Substitutions in a nanobody against RecX

The target is the regulatory protein RecX from Ignavibacteriota, or one domain of it: MQRITAIEPQKRKGRYNVFLDEEFAFGADKETIFHFGLRKNDELSDEKINEIRDYDEFNLGKKTAFSFLGYKPRTEKELIKKLKEKKISVKNIEKTLKVLKDLKYLDDGQYAKMYLEEKLSRKPAGKRLISMKLAEKGIKKEVIENVMASQYSEEKEKKKAKELLIKYLKKVRAKSDLDKKQKCYRFLLSRGFDYEIVKSVCSIESTD

The starting nanobody is: EVQLVESGGGLVQAGGSLRLSCVASGITVSERMMAWYRQPPGNERDWVATIFLGYIFYADSVKGRFTVSRDNAKNTLYLQMNSLEPEDTATYYCWDRRSFIWGQGTLVTVSS

Folding the sequences together gives this model.
């Protein structure tokens, strides 16, 4: 059993240094102090000290997560990476993820739907490119496939390919009709459109 | 159905102050992660501040000059803007992080 001999504010606002038997023992935020009712002259077991440290780490995990998500939408993988950078334990990462999921602020399916909608409205791209970008953000293949099936039909992808091709045709410089067709084909493929859609769209534009 | 309505924008002289309001319906502001964004003329939206429970976060460009608060009885989010600069000229939006709903915005113009 060790006795709290002092609780002193740190330079960082809202954090405190807790002293046991006249020596520094651990730091804790204000929420941790209030949760355990820590006061000068309290006696703490080693088990209680570990419990307090673990709870304080959880508070740091939550604060980090709220800040990170409050800036913009994030994937689960991105949040896990951020929490690991802050040296949050696996156990407290899992607890933090559960809190955010229960509050509905962490949902990779919702993230993917929003990302797709923004991409299609600002700078259209094909299903393959968008799926690759979502995978790079750590979204599981099944989640990506479900979002694409429900939100980016083959017909919609073909429509977006035609829209983008029309804009490209206003700028393209080509030596012949064949050269023009090849440039359009390469352009749409580079934007991640499905091979069969690119064939269809480029063939339609050449009839007439 | 989430609706957010911003108000309080207008023309203000540099160095002056304004308080923006965001009245919410369909949600309880004190329970939501809410944010202020701004869109300068001809530019993309920039994050300004976020509030959730007892946590408040600010962009570096406004820290110390802007304060977010809320009135739970009126279900209203506030942005107090002090020491305004011409660069603060923008349309200001409030945003509900969970629903991704934006208000229509309120224009703030800071004259030199």
């Amino acid at each position: 059993m060790q006795r709290i001999t002092a609780i002193e504010p740190q330079k960082r606002k809202g954090r405190y240094n807790v002293f046991l038997d006249e020596e520094f023992a651990f730091g804790a935020d204000k929420e941790t102090i209030f949760h355990f009712g820590l006061r000068k002259n309290d006696e703490l077991s080693d088990e209680k000290i570990n419990e307090i440290r673990d709870y304080d780490e959880f508070n740091l995990g939550k604060k980090t997560a709220f800040s990170f998500l409050g800036y913009k939408p994030r994937t689960e993988k991105e949040l896990i990476k951020k929490l690991k950078e802050k040296k949050i334990s696996v156990k407290n990462i899992e607890k933090t993820l559960k809190v955010l999921k229960d509050l509905k602020y962490l949902d990779d399916g919702q993230y993917a739907k929003m990302y797709l909608e923004e991409k299609l409205s600002r700078k259209p791209a094909g299903k393959r490119l968008i799926s690759m970008k979502l995978a790079e953000k750590g979204i599981k293949k099944e989640v990506i496939e479900n979002v694409m099936a429900s939100q980016y039909s083959e017909e919609k992808e073909k429509k977006k390919a035609k829209e983008l091709l029309i804009k490209y045709l206003k700028k393209v410089r080509a030596k012949s009709d064949l050269d023009k067709k090849q440039k359009c084909y390469r352009f749409l493929l580079s934007r991640g459109f499905d091979y069969e859609i690119v064939k269809s769209v480029c063939s339609i534009e050449s009839t007439d | 159905e989430v609706q957010l309505v911003e108000s309080g924008g207008g023309l203000v002289q540099a160095g002056g102050s304004l308080r923006l309001s965001c009245v919410a319906s369909g949600i309880t502001v004190s329970e939501r992660m809410m944010a202020w964004y701004r869109q300068p003329p001809g530019n993309e939206r920039d994050w300004v501040a976020t509030i959730f429970l007892g946590y408040i976060f600010y962009a570096d460009s406004v820290k110390g000059r802007f304060t977010v608060s809320r009135d739970n009885a009126k279900n209203t989010l506030y942005l107090q803007m002090n020491s305004l600069e011409p660069e603060d000229t923008a349309t200001y939006y409030c945003w509900d992080r969970r629903s991704f709903i934006w208000g229509q915005g309120t224009l703030v113009t800071v004259s030199s």

The site on RecX combines helical residues (K63, F66, S67, L69, G70, Y71, L103, Q110, M114) with loop residues (K72, P73, K104, Y105). At the start, the binder's CDR1 and CDR2 gather around target F66, its framework meets target G70 and Y71, and CDR3 covers target P73, K104 and M114. Numbering is sequential along each chain rather than by an antibody scheme.

All structures and binding outcomes here are computed, not measured. Each variant is built on and compared with the best design so far, the incumbent, and every substitution is in the binder.

1. The T50→G + F52→L variant shows greatly reduced predicted binding. In the incumbent, T50 hydrogen-bonds to the backbone of target G70, and F52 rests on target F66, L103 and Y105. Glycine lacks the hydroxyl and leucine the ring, so either loss could matter, but the variant cannot be placed reliably on RecX.

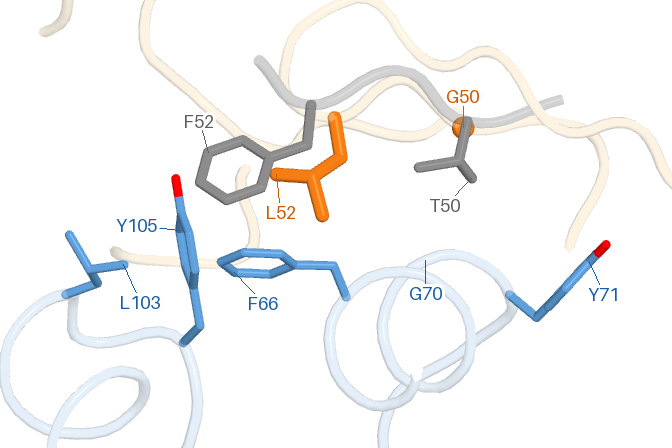
T50→G + F52→L, with old side chains gray, new ones orange, and target residues such as F66, G70 and Y105 blue. The close-ups each come from a single predicted structure, whose polar contacts are dashed; the text goes by what most predictions agree on, which may be fewer bonds.

2. The M34→I + S99→Q variant looks, in prediction, like a better binder and becomes the incumbent. Position 34 has no lasting contact before or after, the longer Q99 only grazes target Q110, and binder M33 loses touch with target G70. These contacts do not explain the gain.

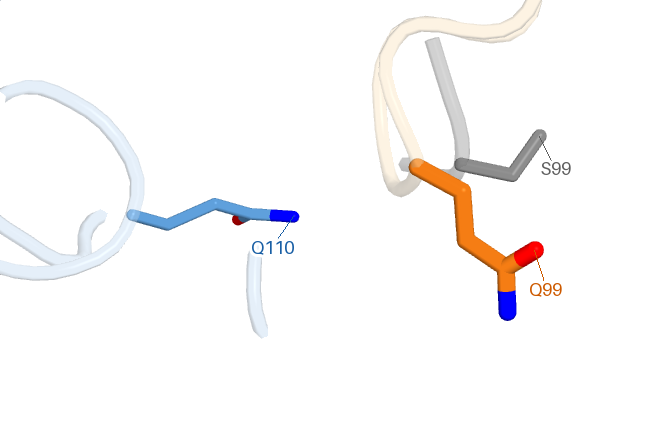
S99→Q beside target Q110.

3. For F52→D + Y55→V, predicted binding deteriorates sharply. Both original rings lie against target F66, with binder Y55 also meeting target K63. No dependable bound structure emerges, but removing two rings and putting a charge beside a hydrophobic patch is plausibly costly.

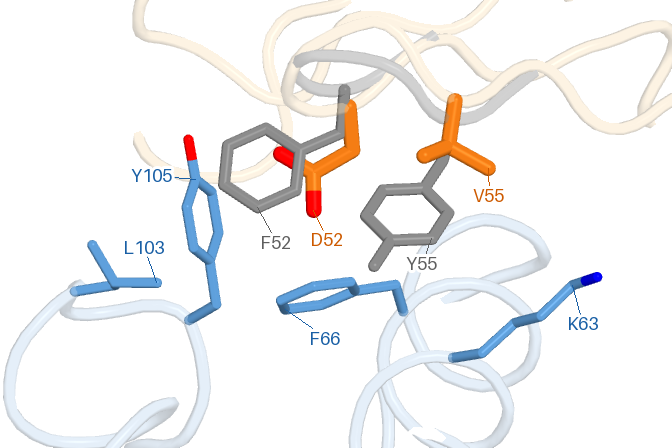
F52→D + Y55→V laid onto the incumbent's pose, near target K63, F66, L103 and Y105.

4. When F52→M + Y55→L is introduced, modelled binding declines steeply. M52 keeps target F66 and Y105 but misses L103, while L55 loses target K63 and only brushes F66. The binder shifts, gaining contacts such as its E44 against target R122 but losing framework hydrogen bonds to target G70 and Y71. Hydrophobic character alone is apparently not enough at this pair of positions.

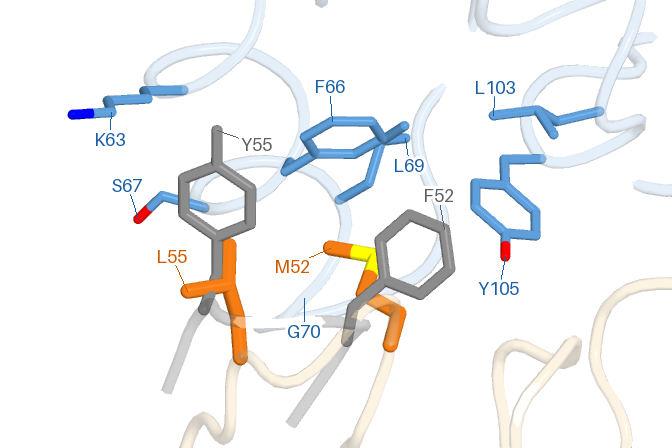
F52→M + Y55→L among target K63, F66, G70, L103 and Y105.

5. Given F52→W + F57→M, expected binding drops far below the incumbent's. F57 had rested on target F66 and S67, and F52 on target F66, L103 and Y105. Tryptophan may be too bulky, or methionine a poor stand-in for a flat ring. Without a trustworthy pose, both remain conjecture.

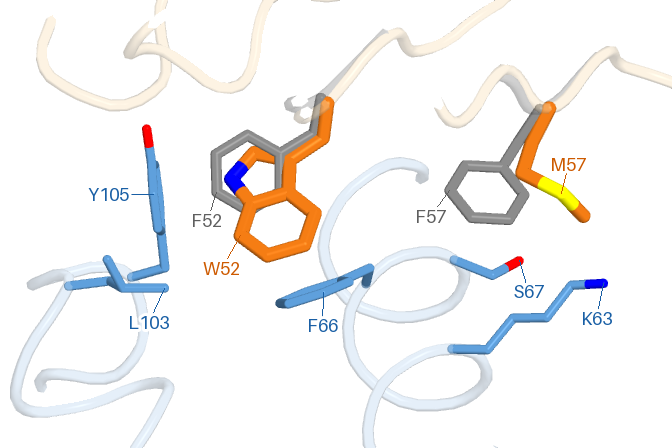
F52→W + F57→M laid onto the incumbent's pose, near target F66, S67 and Y105.

6. G54→D + R97→Q is predicted to be affinity-enhancing, and both substitutions are carried forward. Position 54 has no stable contact in either form. Q97, like the arginine, hydrogen-bonds to the backbone of target L69 and touches target P73 and Y105. The contacts offer no explanation, though both changes lower the binder's net charge, which might suit a lysine-rich site.

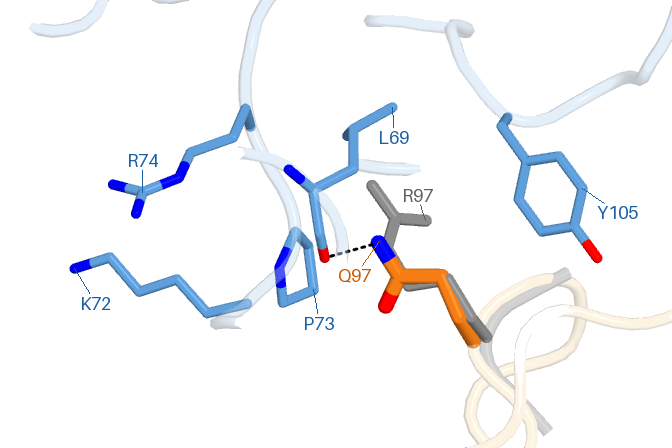
R97→Q near target L69, K72, P73, R74 and Y105.

7. The W95→R variant shows improved predicted binding and becomes the incumbent. Arginine lies against target P73 as tryptophan did, while binder Q97 moves its hydrogen bond from the backbone of target L69 to that of G70 and leaves target Y105. The gain belongs to this one substitution, perhaps because a slimmer, flexible side chain lets CDR3 settle differently.

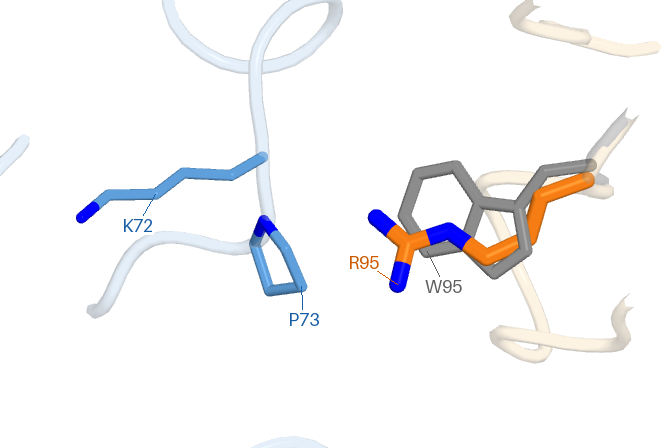
W95→R beside target K72 and P73.

8. The F52→L variant looks, as modelled, like a far worse binder than the incumbent. Leucine retains target F66 but loses L103 and Y105. The substitution is isolated here, suggesting that in this background the ring is valuable for bridging those target residues.

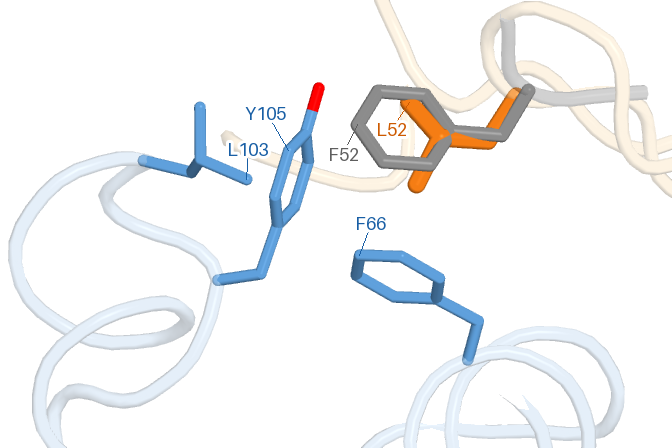
F52→L facing target F66, L103 and Y105.

9. For F52→M + F100→M, computed binding deteriorates severely. M52 trades target L103 for L69, and M100 keeps target P73 and M114 but loses Q110. The hydrogen bonds from binder M33 to target Y105 and from binder Y37 to target Y71 also disappear. Flexible chains may brace the interface less well than rings, though the blame cannot be divided.

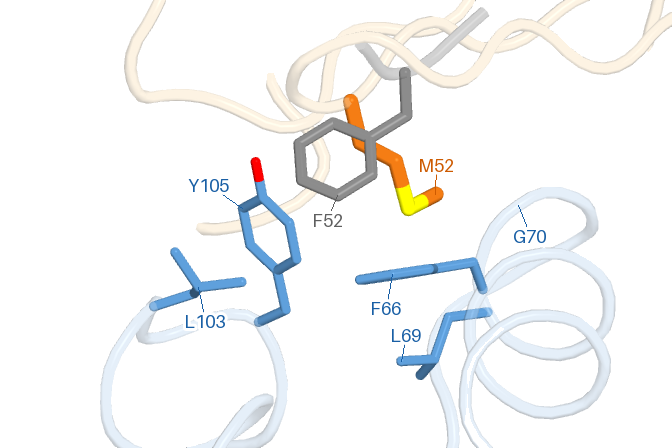
F52→M among target F66, L69, L103 and Y105.

10. When F57→L + R98→V is introduced, predicted binding declines greatly. L57 holds target S67 but not F66. V98 still touches target K104 and Y105 but lacks the hydrogen bonds that R98 made with target L103 and Q110. Both CDR2 and CDR3 give up contacts, and either could account for the fall.

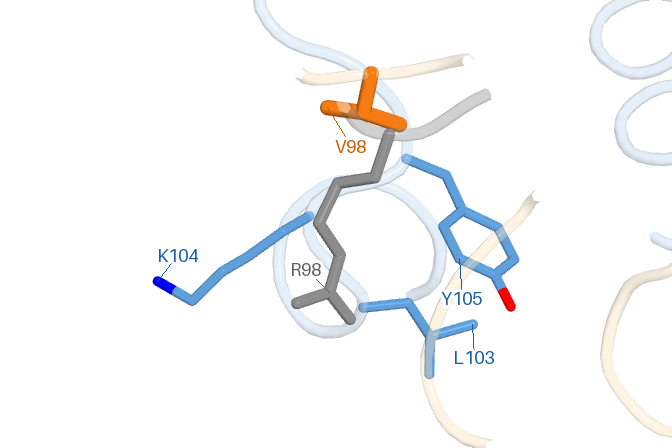
R98→V beside target L103, K104 and Y105.

11. Given F57→L + Q99→L, modelled binding drops sharply. L57 again loses target F66, while L99 skims target Q110 as glutamine did. Binder W47 leaves target G70, and the backbone of binder R98 loses its hydrogen bond to target Q110. Suspicion falls on the missing ring at 57, although that change is not isolated.

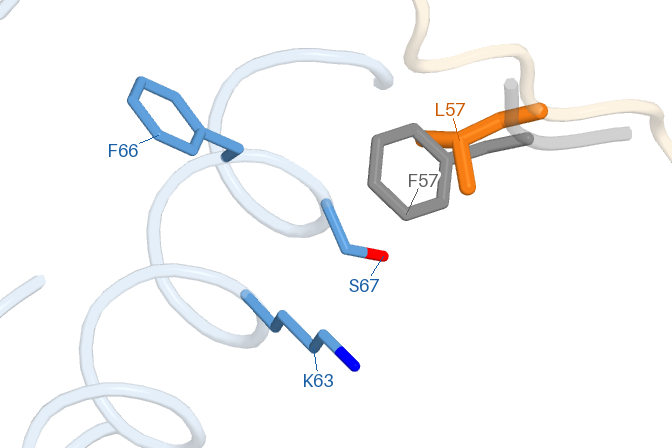
F57→L near target K63, F66 and S67.

12. F52→V + Q97→M is computed to be affinity-enhancing and gives the new incumbent. V52 keeps target F66 and Y105 without reaching L103, and M97 exchanges the hydrogen bond to target G70 for packing against target K72, whose long hydrocarbon stem can suit methionine. Binder L53 now meets target F66, binder M33 regains target G70, and the backbone hydrogen bond to target Y105 passes from binder M33 to E31.

Leucine at 52 was costly, but valine may let its neighbours close in, or M97 may outweigh a loss at 52. The pair must share the credit.

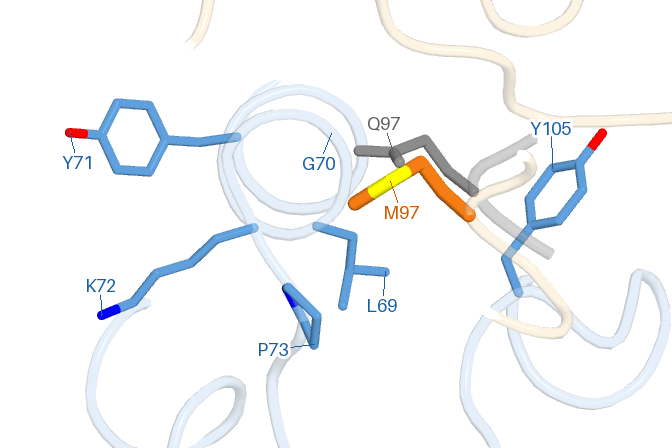
Q97→M near target G70, K72 and P73.

13. The E31→R + F57→L variant shows reduced predicted binding. R31 preserves the hydrogen bond to target Y105, which uses the binder's backbone. L57 keeps only target S67, giving up K63 and F66. That loss is a likely cause, though the charge reversal at 31 could contribute.

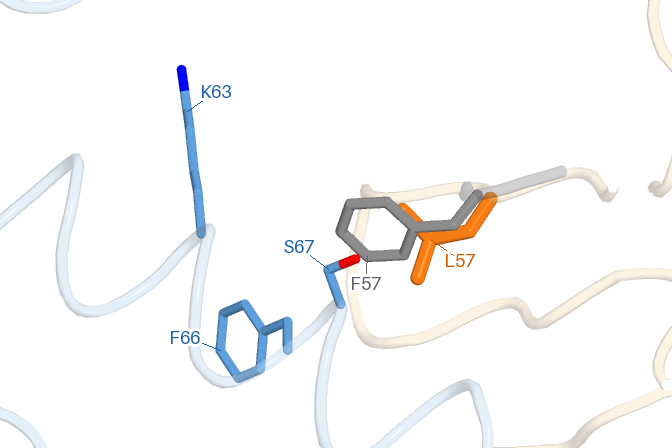
F57→L facing target K63, F66 and S67.

14. The Y55→F variant looks neither better nor worse in prediction, so the incumbent keeps tyrosine. Either ring lies against target K63 and F66, which suggests that the hydroxyl adds little.

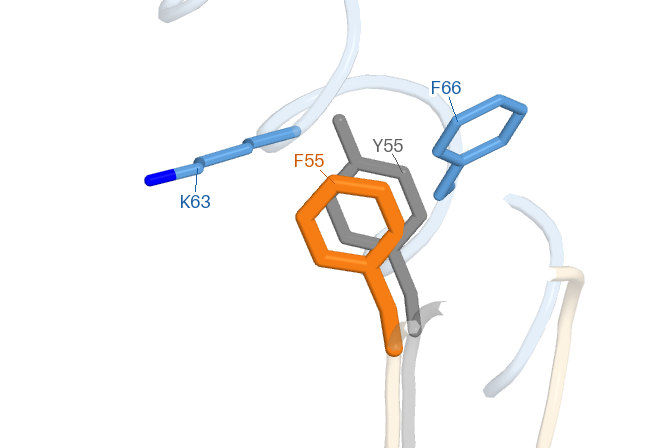
Y55→F beside target K63 and F66.

15. For V52→F + F57→Y, expected binding deteriorates. The restored F52 touches only target F66 and Y105, as valine did, and Y57 loses target K63. The contacts that binder E31, M33 and L53 gained in variant 12 are undone, and some older ones return. The ring at 52 may obstruct the newer arrangement, or the hydroxyl at 57 may fit poorly.

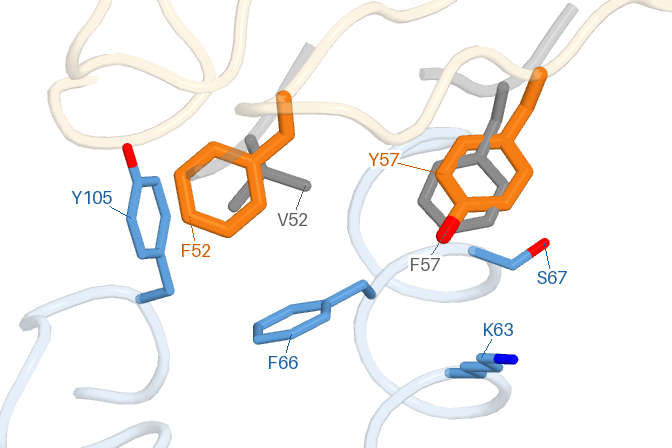
V52→F + F57→Y among target K63, F66, S67 and Y105.

16. When Y55→H + F100→W is introduced, computed binding declines. H55 keeps target F66 but loses K63, while W100 adds target Y111 to the contacts phenylalanine made. The smaller, more polar histidine may pack less well, or tryptophan may fit awkwardly despite its reach.

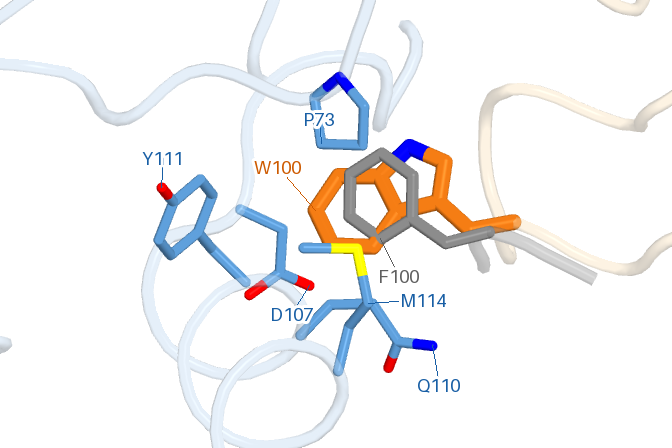
F100→W among target P73, Q110, Y111 and M114.

17. Given L53→F + F57→H, predicted binding drops. F53 reaches target L103 as well as F66, but H57 retains only target S67. Binder Y55 also leaves target F66, and binder V52 leaves target Y105. The added ring apparently fails to make up for the disturbed packing around it.

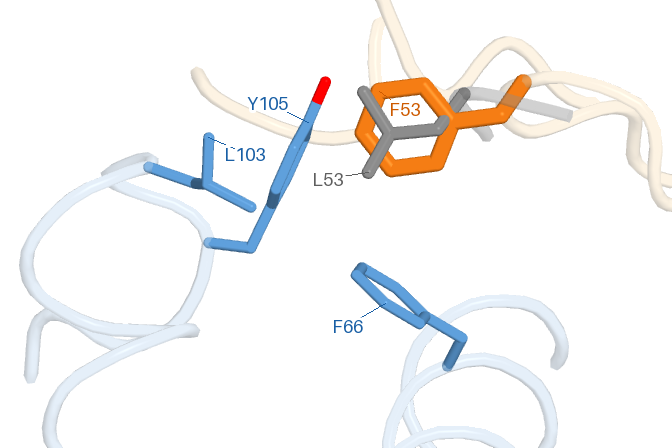
L53→F near target F66, L103 and Y105.

The best design is variant 12, predicted to bind far better than the start. It carries M34→I + F52→V + G54→D + W95→R + R97→M + S99→Q, with position 97 having passed through glutamine.

Its sequence is: EVQLVESGGGLVQAGGSLRLSCVASGITVSERMIAWYRQPPGNERDWVATIVLDYIFYADSVKGRFTVSRDNAKNTLYLQMNSLEPEDTATYYCRDMRQFIWGQGTLVTVSS

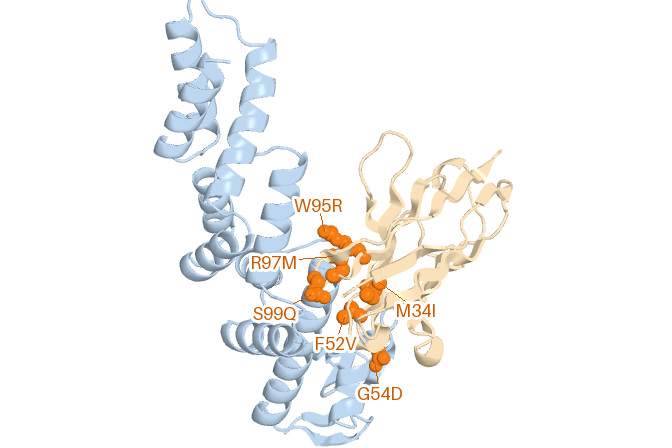
The final complex, with RecX pale blue, the binder pale orange, and side chains that differ from the start as orange spheres.

Against this site, the predictions favor a hydrophobic cluster around target F66, built from binder M33, V52, L53, Y55 and F57. Tyrosine and phenylalanine serve about equally at 55. Phenylalanine is the safest choice at 57, since every variant replacing it fares worse, though always with a second substitution. Position 52 depends on context: phenylalanine far outperforms leucine, while valine succeeds in company with M97.

In the modelled complex, binder Y37, W47 and T50 hydrogen-bond to the backbone of target G70 and Y71, which argues for keeping donors there. In CDR3, the predictions favor arginine over tryptophan at 95, where it rests on target P73 and, in the final design, forms a salt bridge with target E118. Alongside it, binder M97 and R98 lay long side chains against target K72 and K104 respectively, and binder F100 spreads its ring over target P73, Q110 and M114. The predictions disfavor combinations that put small or polar side chains in place of the rings at 55 and 57, and extra bulk at 53 or 100 does not rescue them.